# Design review: a minibinder against a bacterial CENP-V/GFA domain

A tyrosine on one of the target's loops is the landmark of this site, with side chains from every helix of the binder gathered around it. The target is a bacterial CENP-V/GFA domain-containing protein, possibly a single domain of it, and the binder is a three-helix design of 65 residues. The structures and binding outcomes described here are all predicted by computer, and none is measured.

Target sequence: MSNAASEHTTTTPGIRTYKGSCACHAVRFEADFDPSAGTTQCNCTICTKTRWWGIIVKPSAFRLVAGEEVLGDYSRYEAGHARFCKTCGIRVFGHGNIPELGGEFCSVNLNCLDDADLTGVPVTYLDGRHDTWAQIGATTYVDPFSAATRA

Starting binder: GPSLREQAFMLVDELHRALKEKGLMGYMPYAMLQAIRAKVPELETDAELRKFNAALRREIAKVRQ

Backbone model:
Amino acid sequence: MSNAASEHTTTTPGIRTYKGSCACHAVRFEADFDPSAGTTQCNCTICTKTRWWGIIVKPSAFRLVAGEEVLGDYSRYEAGHARFCKTCGIRVFGHGNIPELGGEFCSVNLNCLDDADLTGVPVTYLDGRHDTWAQIGATTYVDPFSAATRA
Amino acid sequence: GPSLREQAFMLVDELHRALKEKGLMGYMPYAMLQAIRAKVPELETDAELRKFNAALRREIAKVRQ
């Protein structure tokens, strides 16, 4: 019997622990968040070129599990760091802080999550290219390789 | 004139402008600015606000040099 019926899988609500890694798995991390609360893509140069799809988390919700010794750092401005695996080149997460100003954050690349089903999560598109940081679009993520074709 | 808290918000906006002028904006600086802006309502005393505003002015000057 076909499972082509119109029933749709909704995203799992609430905060969960997600595991992520670079392509070669030398860099591995965990983060606690609820992706249904919103995710972001941006048309700024680095996000476009690295296919960044992000969510911001507090540093206490982020854990680097392995690979500190092979992490690279791209930073034109000291308060913002894009971290990548020096072995395979994959941009995995970012972070920032100016100590006296607080407001520490971490951000994870959702494309690096292992075994996550993000169908149904909101995606907001921001205009960083023109420095407006305005929402210029939104969608609900649809995985064309849903559970019937993933394995 | 503006209160110390109003000055803090104005200085966060000025830091954003300084980063834009120098071509240093991007998603991570944007995220950092949002986190800093969210800190402003959490500062409870004039002493905390004065220290925070002085730090903002130093960072703005550093960016613009």

Each round mutates the baseline, the best binder so far.

## The helix 3 edge, the helix 2 pocket and the adjoining loop

Round 1 makes A55G in helix 3, where the alanine rests against target E100 and L101. Versus the baseline, A55G is predicted to bind about equally well. Glycine only grazes those residues, which suggests that the methyl group contributes little. A55 stays.

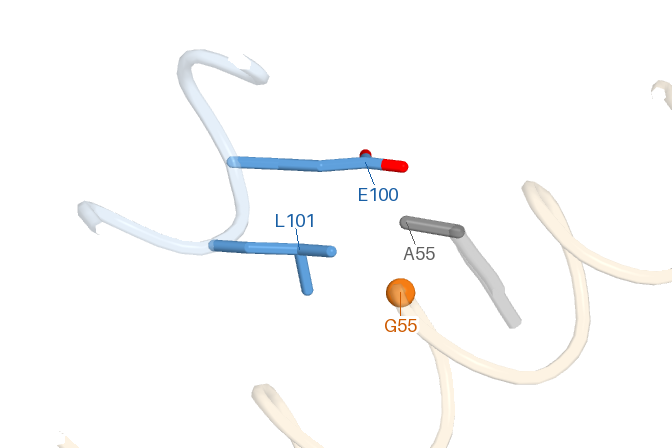
A55G beside target E100 and L101, with the old side chain in gray, the new one in orange and target residues in blue. Only one of the repeated predictions is pictured each time, with dashes for its possible hydrogen bonds; the text counts only contacts that most of the models share.

Round 2 combines Y27F+I36F in helix 2. Y27 lies against target C47, W52, I56 and W133, and I36 against target L101. The variant is expected to keep the affinity of the baseline. F27 trades target W52 for T40, C42 and L126, while F36 adds target I98. Binder E59 also ends up near the like charge of target E78. Gains and costs may cancel, and neither mutation is kept.

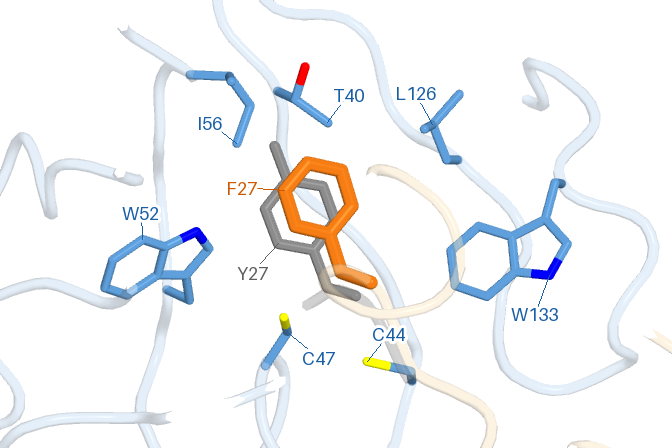
Y27F among target T40, C47, W52, I56, L126 and W133.

Round 3 tries Y27E, removing the same ring from target C47, W52, I56 and W133. With this mutation, predicted binding stays put. The glutamate still touches target C47 and W133 and forms a salt bridge with target R91. The charge pair may only repay the lost aromatic packing, and Y27 remains.

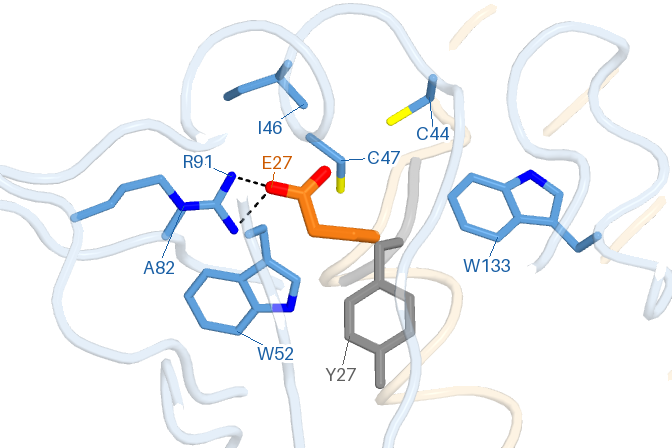
Y27E with target C47, W52, R91 and W133.

Round 4 makes M28T in helix 2, where methionine stretches across target G80, H81, G94, F105 and S107. Compared with the baseline, M28T binds about as well in the prediction. Threonine reaches only target G80 and H81, so the methionine's longer reach seems to be worth little. The mutation is set aside.

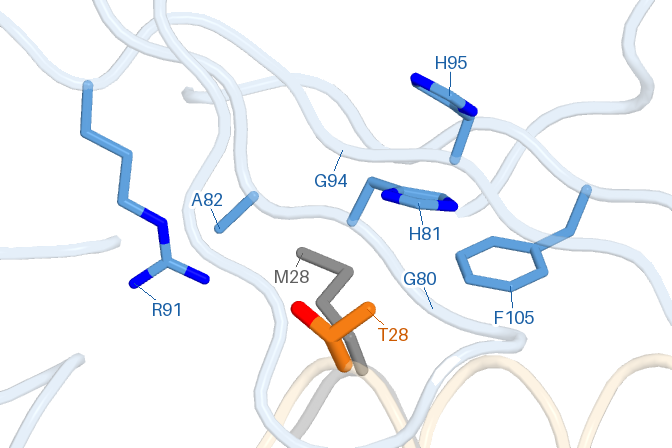
M28T near target G80, H81, G94 and F105.

Round 5 makes M25A in the loop before helix 2. M25 leans on target W133, and its backbone hydrogen-bonds to target R76. The variant is predicted to retain the baseline's affinity. Alanine gives up both contacts and touches target D131, suggesting that the original pair is dispensable. The baseline is unchanged.

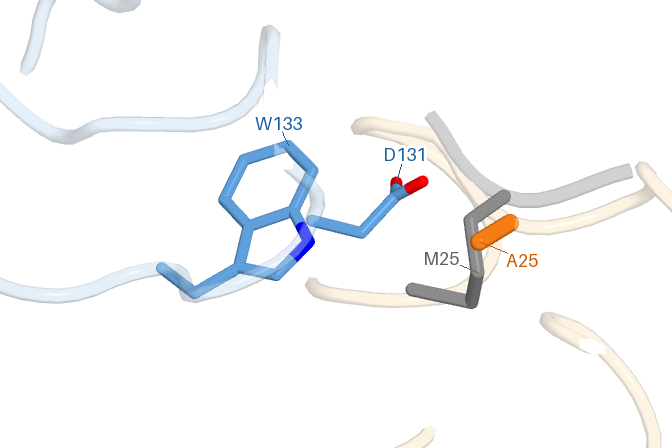
M25A beside target D131 and W133.

Round 6 makes M28E, again replacing the methionine that spans target G80, H81, G94, F105 and S107. If you make this mutation, predicted binding goes up. The glutamate fits against target G80, H81, A82 and F105 and forms a salt bridge with target R91. Next door, binder Y27 gains a hydrogen bond to target T40 and leaves target W133.

The charge pair is the likely reason. Position 28 can apparently reach the arginine without sacrificing valuable packing, as the neutral M28T suggests, whereas Y27E has to surrender a ring to do so. M28E enters the baseline.

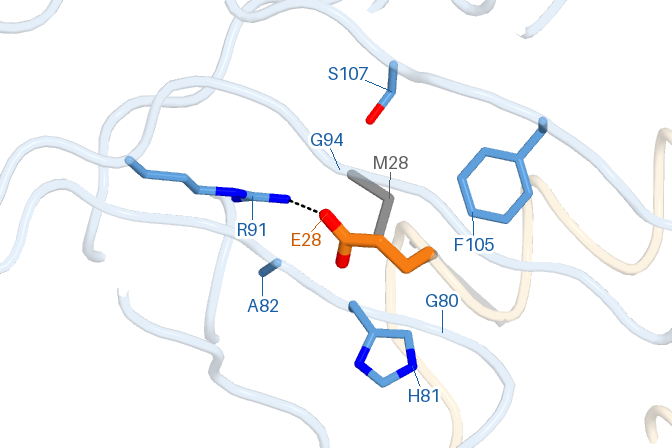
M28E among target G80, H81, A82, R91 and F105.

Round 7 makes L24Q in the binder loop, where leucine lies against target R76. Versus the new baseline, L24Q is modelled to bind equally well. Glutamine touches target R76 and Y77 and hydrogen-bonds to the arginine's backbone. That bond may simply replace one to water, and L24 stays.

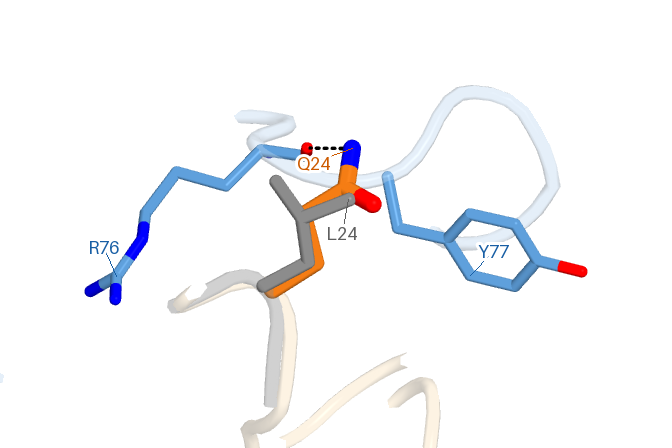
L24Q beside target R76 and Y77.

## Around the target's short helix at E100 and L101

Round 8 makes K39I in helix 2, where lysine only brushes target L101. The variant is expected to match the baseline's affinity. Isoleucine settles against target G102. Elsewhere, binder H16 and Y27 pick up target W133, and Y27 loses target I56. Extra nonpolar contact at this edge appears to offer little, and the mutation is not kept.

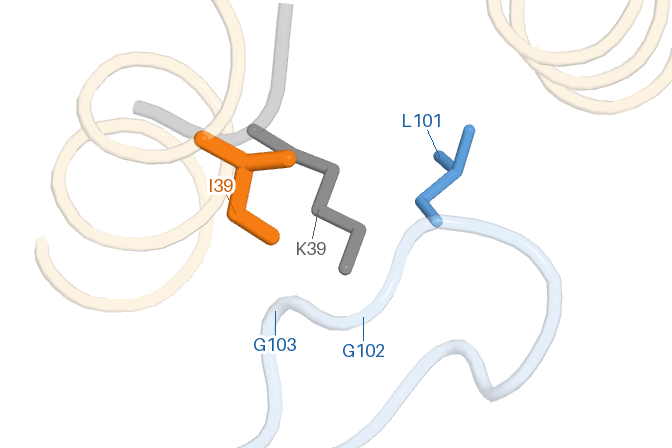
K39I near target L101, G102 and G103.

Round 9 combines G23Y+I36A. The backbone of loop residue G23 hydrogen-bonds to target R76, and I36 sits against target L101. With both mutations, predicted binding drops sharply. Y23 keeps the backbone bond, but A36 scarcely reaches the leucine. Binder Y27 loses its hydrogen bond to target T40, and new ones from H16 to target D131 and from E28 to target S107 evidently fail to compensate.

Alanine may leave a gap in the hydrophobic packing, or the loop may need a backbone shape that favors glycine. Neither mutation is tested alone, so the cause stays open. Both are dropped.

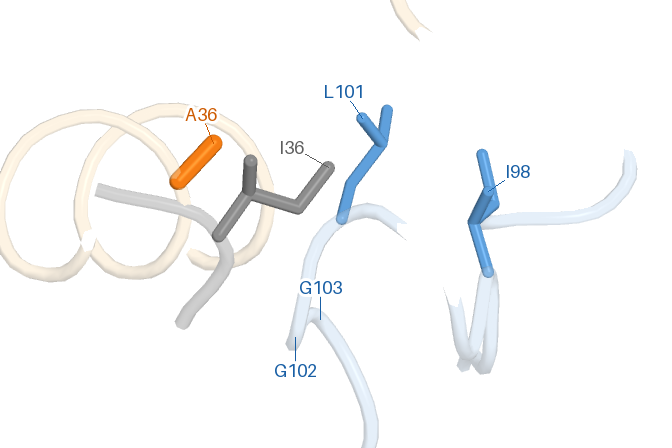
I36A with target I98, L101, G102 and G103.

Round 10 makes R58H in helix 3, where arginine forms a salt bridge with target E100. Against the baseline, R58H is predicted to bind about as well. Histidine finds no lasting partner, and binder A55 also loses touch with target E100. The bridge probably adds little, as is common for charge pairs exposed to water. R58 remains.

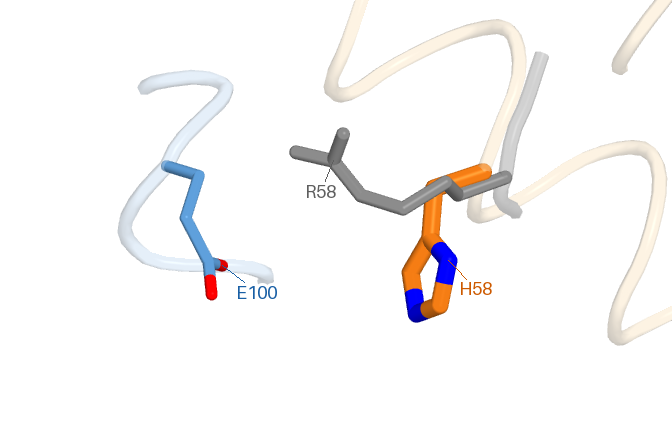
R58H beside target E100.

Round 11 makes F52L in helix 3, where the ring presses on target L101. The variant is computed to keep the baseline's affinity. Leucine preserves that contact amid several shifts elsewhere, including the loss of binder Y27's hydrogen bond to target T40. A sizeable hydrophobic side chain seems sufficient here, aromatic or not. F52 stays.

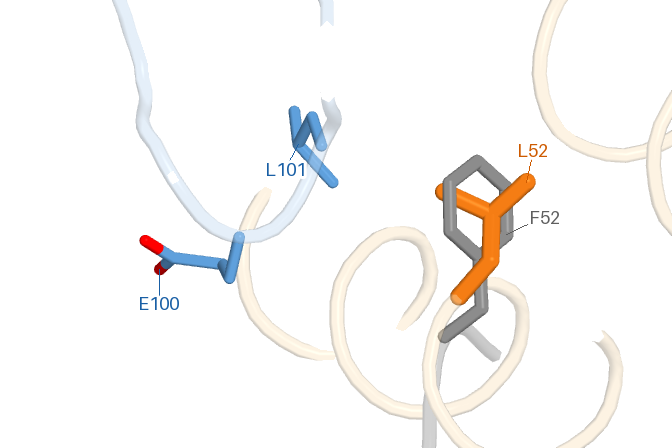
F52L beside target E100 and L101.

## Helix 2 between the target's aromatic residues

Round 12 combines Y30F+A55L. Y30 in helix 2 contacts target L126 and W133, while A55 contacts target E100 and L101. If you make this pair, modelled binding holds steady. Both new side chains keep the same partners, and binder H16 gains a hydrogen bond to target D131. Unless opposing effects cancel, neither the hydroxyl at 30 nor bulk at 55 seems to matter much, in line with A55G. Neither mutation is carried forward.

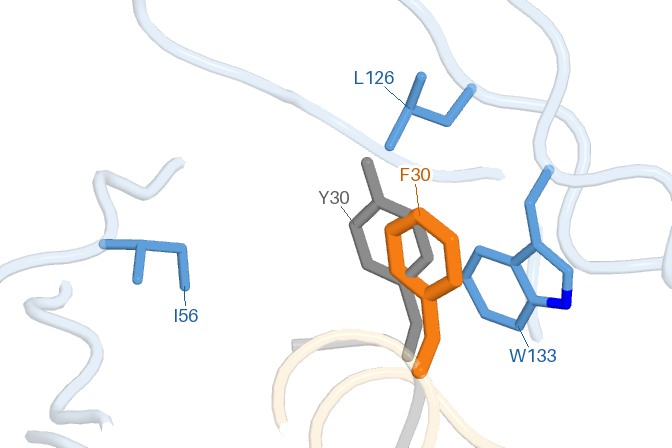
Y30F with target I56, L126 and W133.

Round 13 combines P29L+L56A. P29, early in helix 2, touches the landmark tyrosine, target Y77, and L56 in helix 3 touches target L101. Versus the baseline, the pair is predicted to bind better. L29 covers target A79 as well as Y77, and A56 still reaches target L101. Binder M32 exchanges target Y77 for G103, binder H16 gains packing and a hydrogen bond with target D131, and binder A55 loses target L101.

Leucine may fill the space beside the tyrosine more fully, or the smaller residue at 56 may let the helices settle differently. The credit belongs to the pair, and both join the baseline.

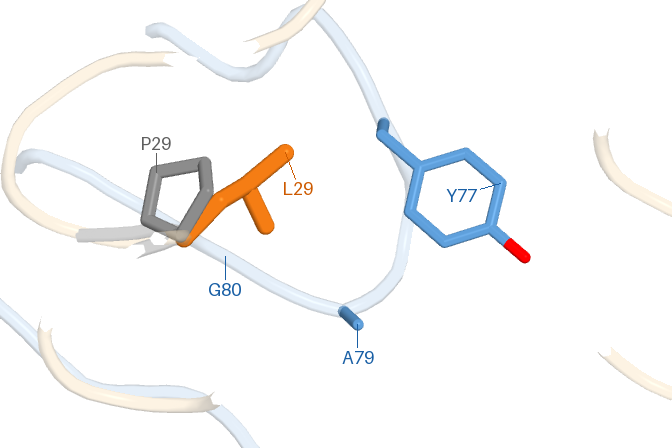
P29L beside target Y77, A79 and G80.

Round 14 makes E28H. The glutamate contacts target G80, H81, A82 and F105 and pairs with target R91. The variant is expected to lose affinity. Histidine retains only target F105, binder L29 slips off target A79, and binder Y27 loses its hydrogen bond to target T40, although K20 gains a salt bridge with target D131. A mostly neutral ring cannot replace the carboxylate's charge, which supports the reading that position 28 benefits from pairing with the arginine. E28 stays.

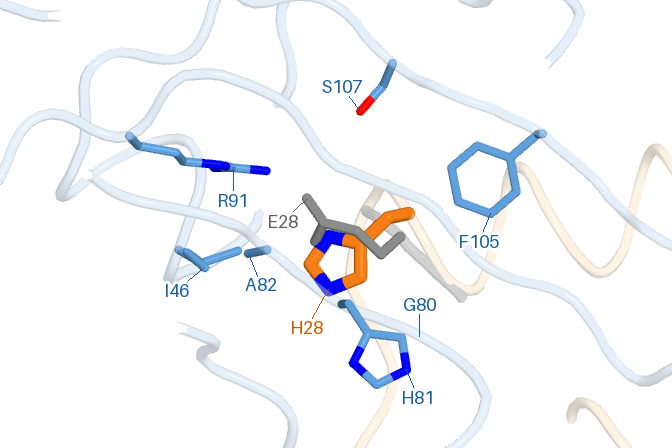
E28H among target G80, H81, A82, R91 and F105.

## The flanks at target L101 and D131

Round 15 makes K39N, replacing a lysine that now skims target L101 and G102. With this mutation, predicted binding goes up. Asparagine rests against target G102 and hydrogen-bonds to the backbone of target L101. Isoleucine reaches the same glycine without benefit on an earlier baseline, so the short amide's hydrogen bond is the likelier explanation. K39N is carried forward.

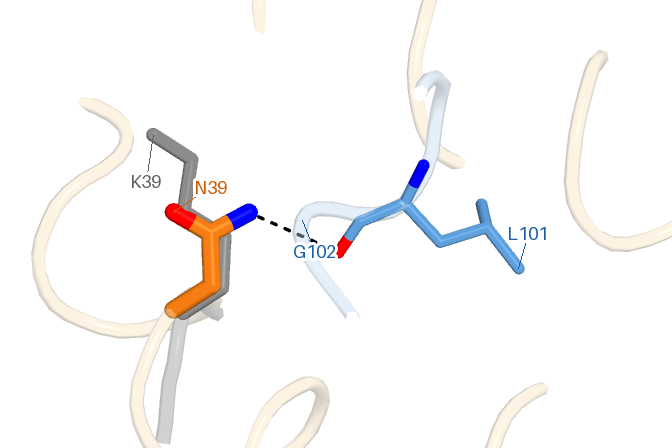
K39N beside target L101 and G102.

Round 16 makes K20R in helix 1, where lysine lies against target D131. Compared with the baseline, K20R is computed to bind equally well. Arginine keeps the contact and adds a salt bridge to the aspartate, but competition from water may leave little net gain. K20 remains.

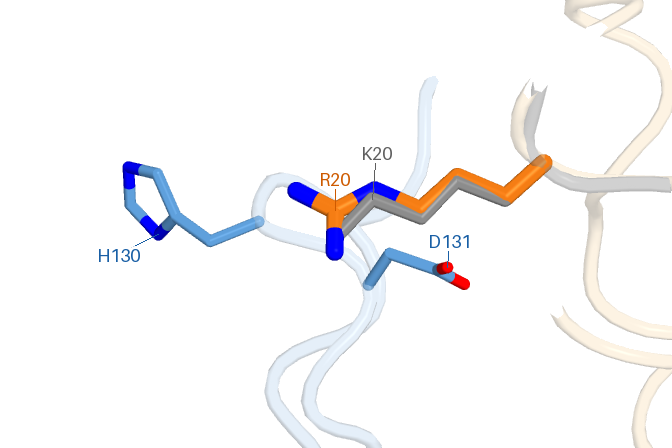
K20R near target H130 and D131.

Round 17 makes F52T, replacing the ring that bears on target L101. The variant is predicted to lose affinity. Threonine makes only glancing contact with target E100 and L101. Since leucine is tolerated here on an earlier baseline, threonine is probably too short and polar to cover the patch, and it may also support the binder's own core less well. F52 is retained.

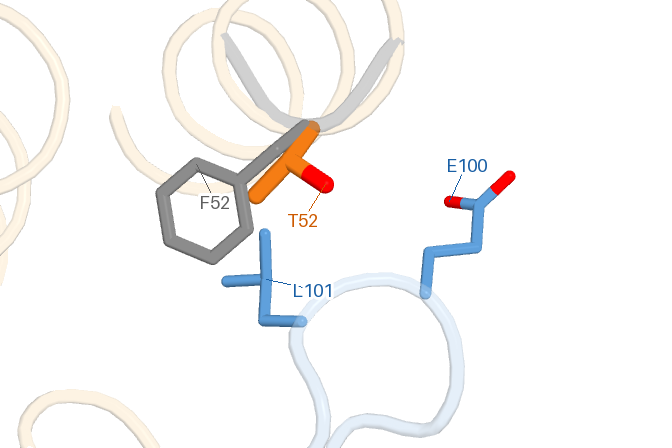
F52T beside target E100 and L101.

## The whole interface

The best design of the series carries M28E+P29L+K39N+L56A. It is predicted to bind far better than the starting binder, and its interface is modelled with confidence.

Final binder: GPSLREQAFMLVDELHRALKEKGLMGYELYAMLQAIRANVPELETDAELRKFNAAARREIAKVRQ

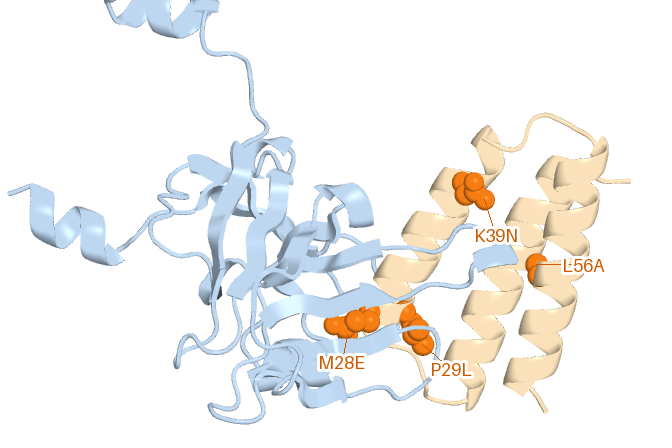
The final complex, with the target in pale blue, the binder in pale orange and the side chains that differ from the start as orange spheres.

The predictions favor a binder that lays helix 2 across the site with well-placed polar groups: a glutamate at 28 to pair with target R91, and an asparagine at 39 to meet the backbone of target L101. Between them, hydrophobic side chains at 29, 31, 32 and 36 cover target I56, Y77, A79, I98, L101 and F105. Leucine at 29 is favored together with alanine at 56. Position 52 calls for a large hydrophobic residue, such as phenylalanine or leucine, against target L101.

Binder positions 20, 24, 25, 27, 30, 55 and 58 tolerate the substitutions tried, and a new salt bridge or hydrogen bond at 20, 24 or 27 brings no predicted gain. The predictions argue against trading the glutamate at 28 for histidine, against a small polar residue at 52 and, most strongly, against combining a bulky replacement for G23 with a trimmed side chain at 36.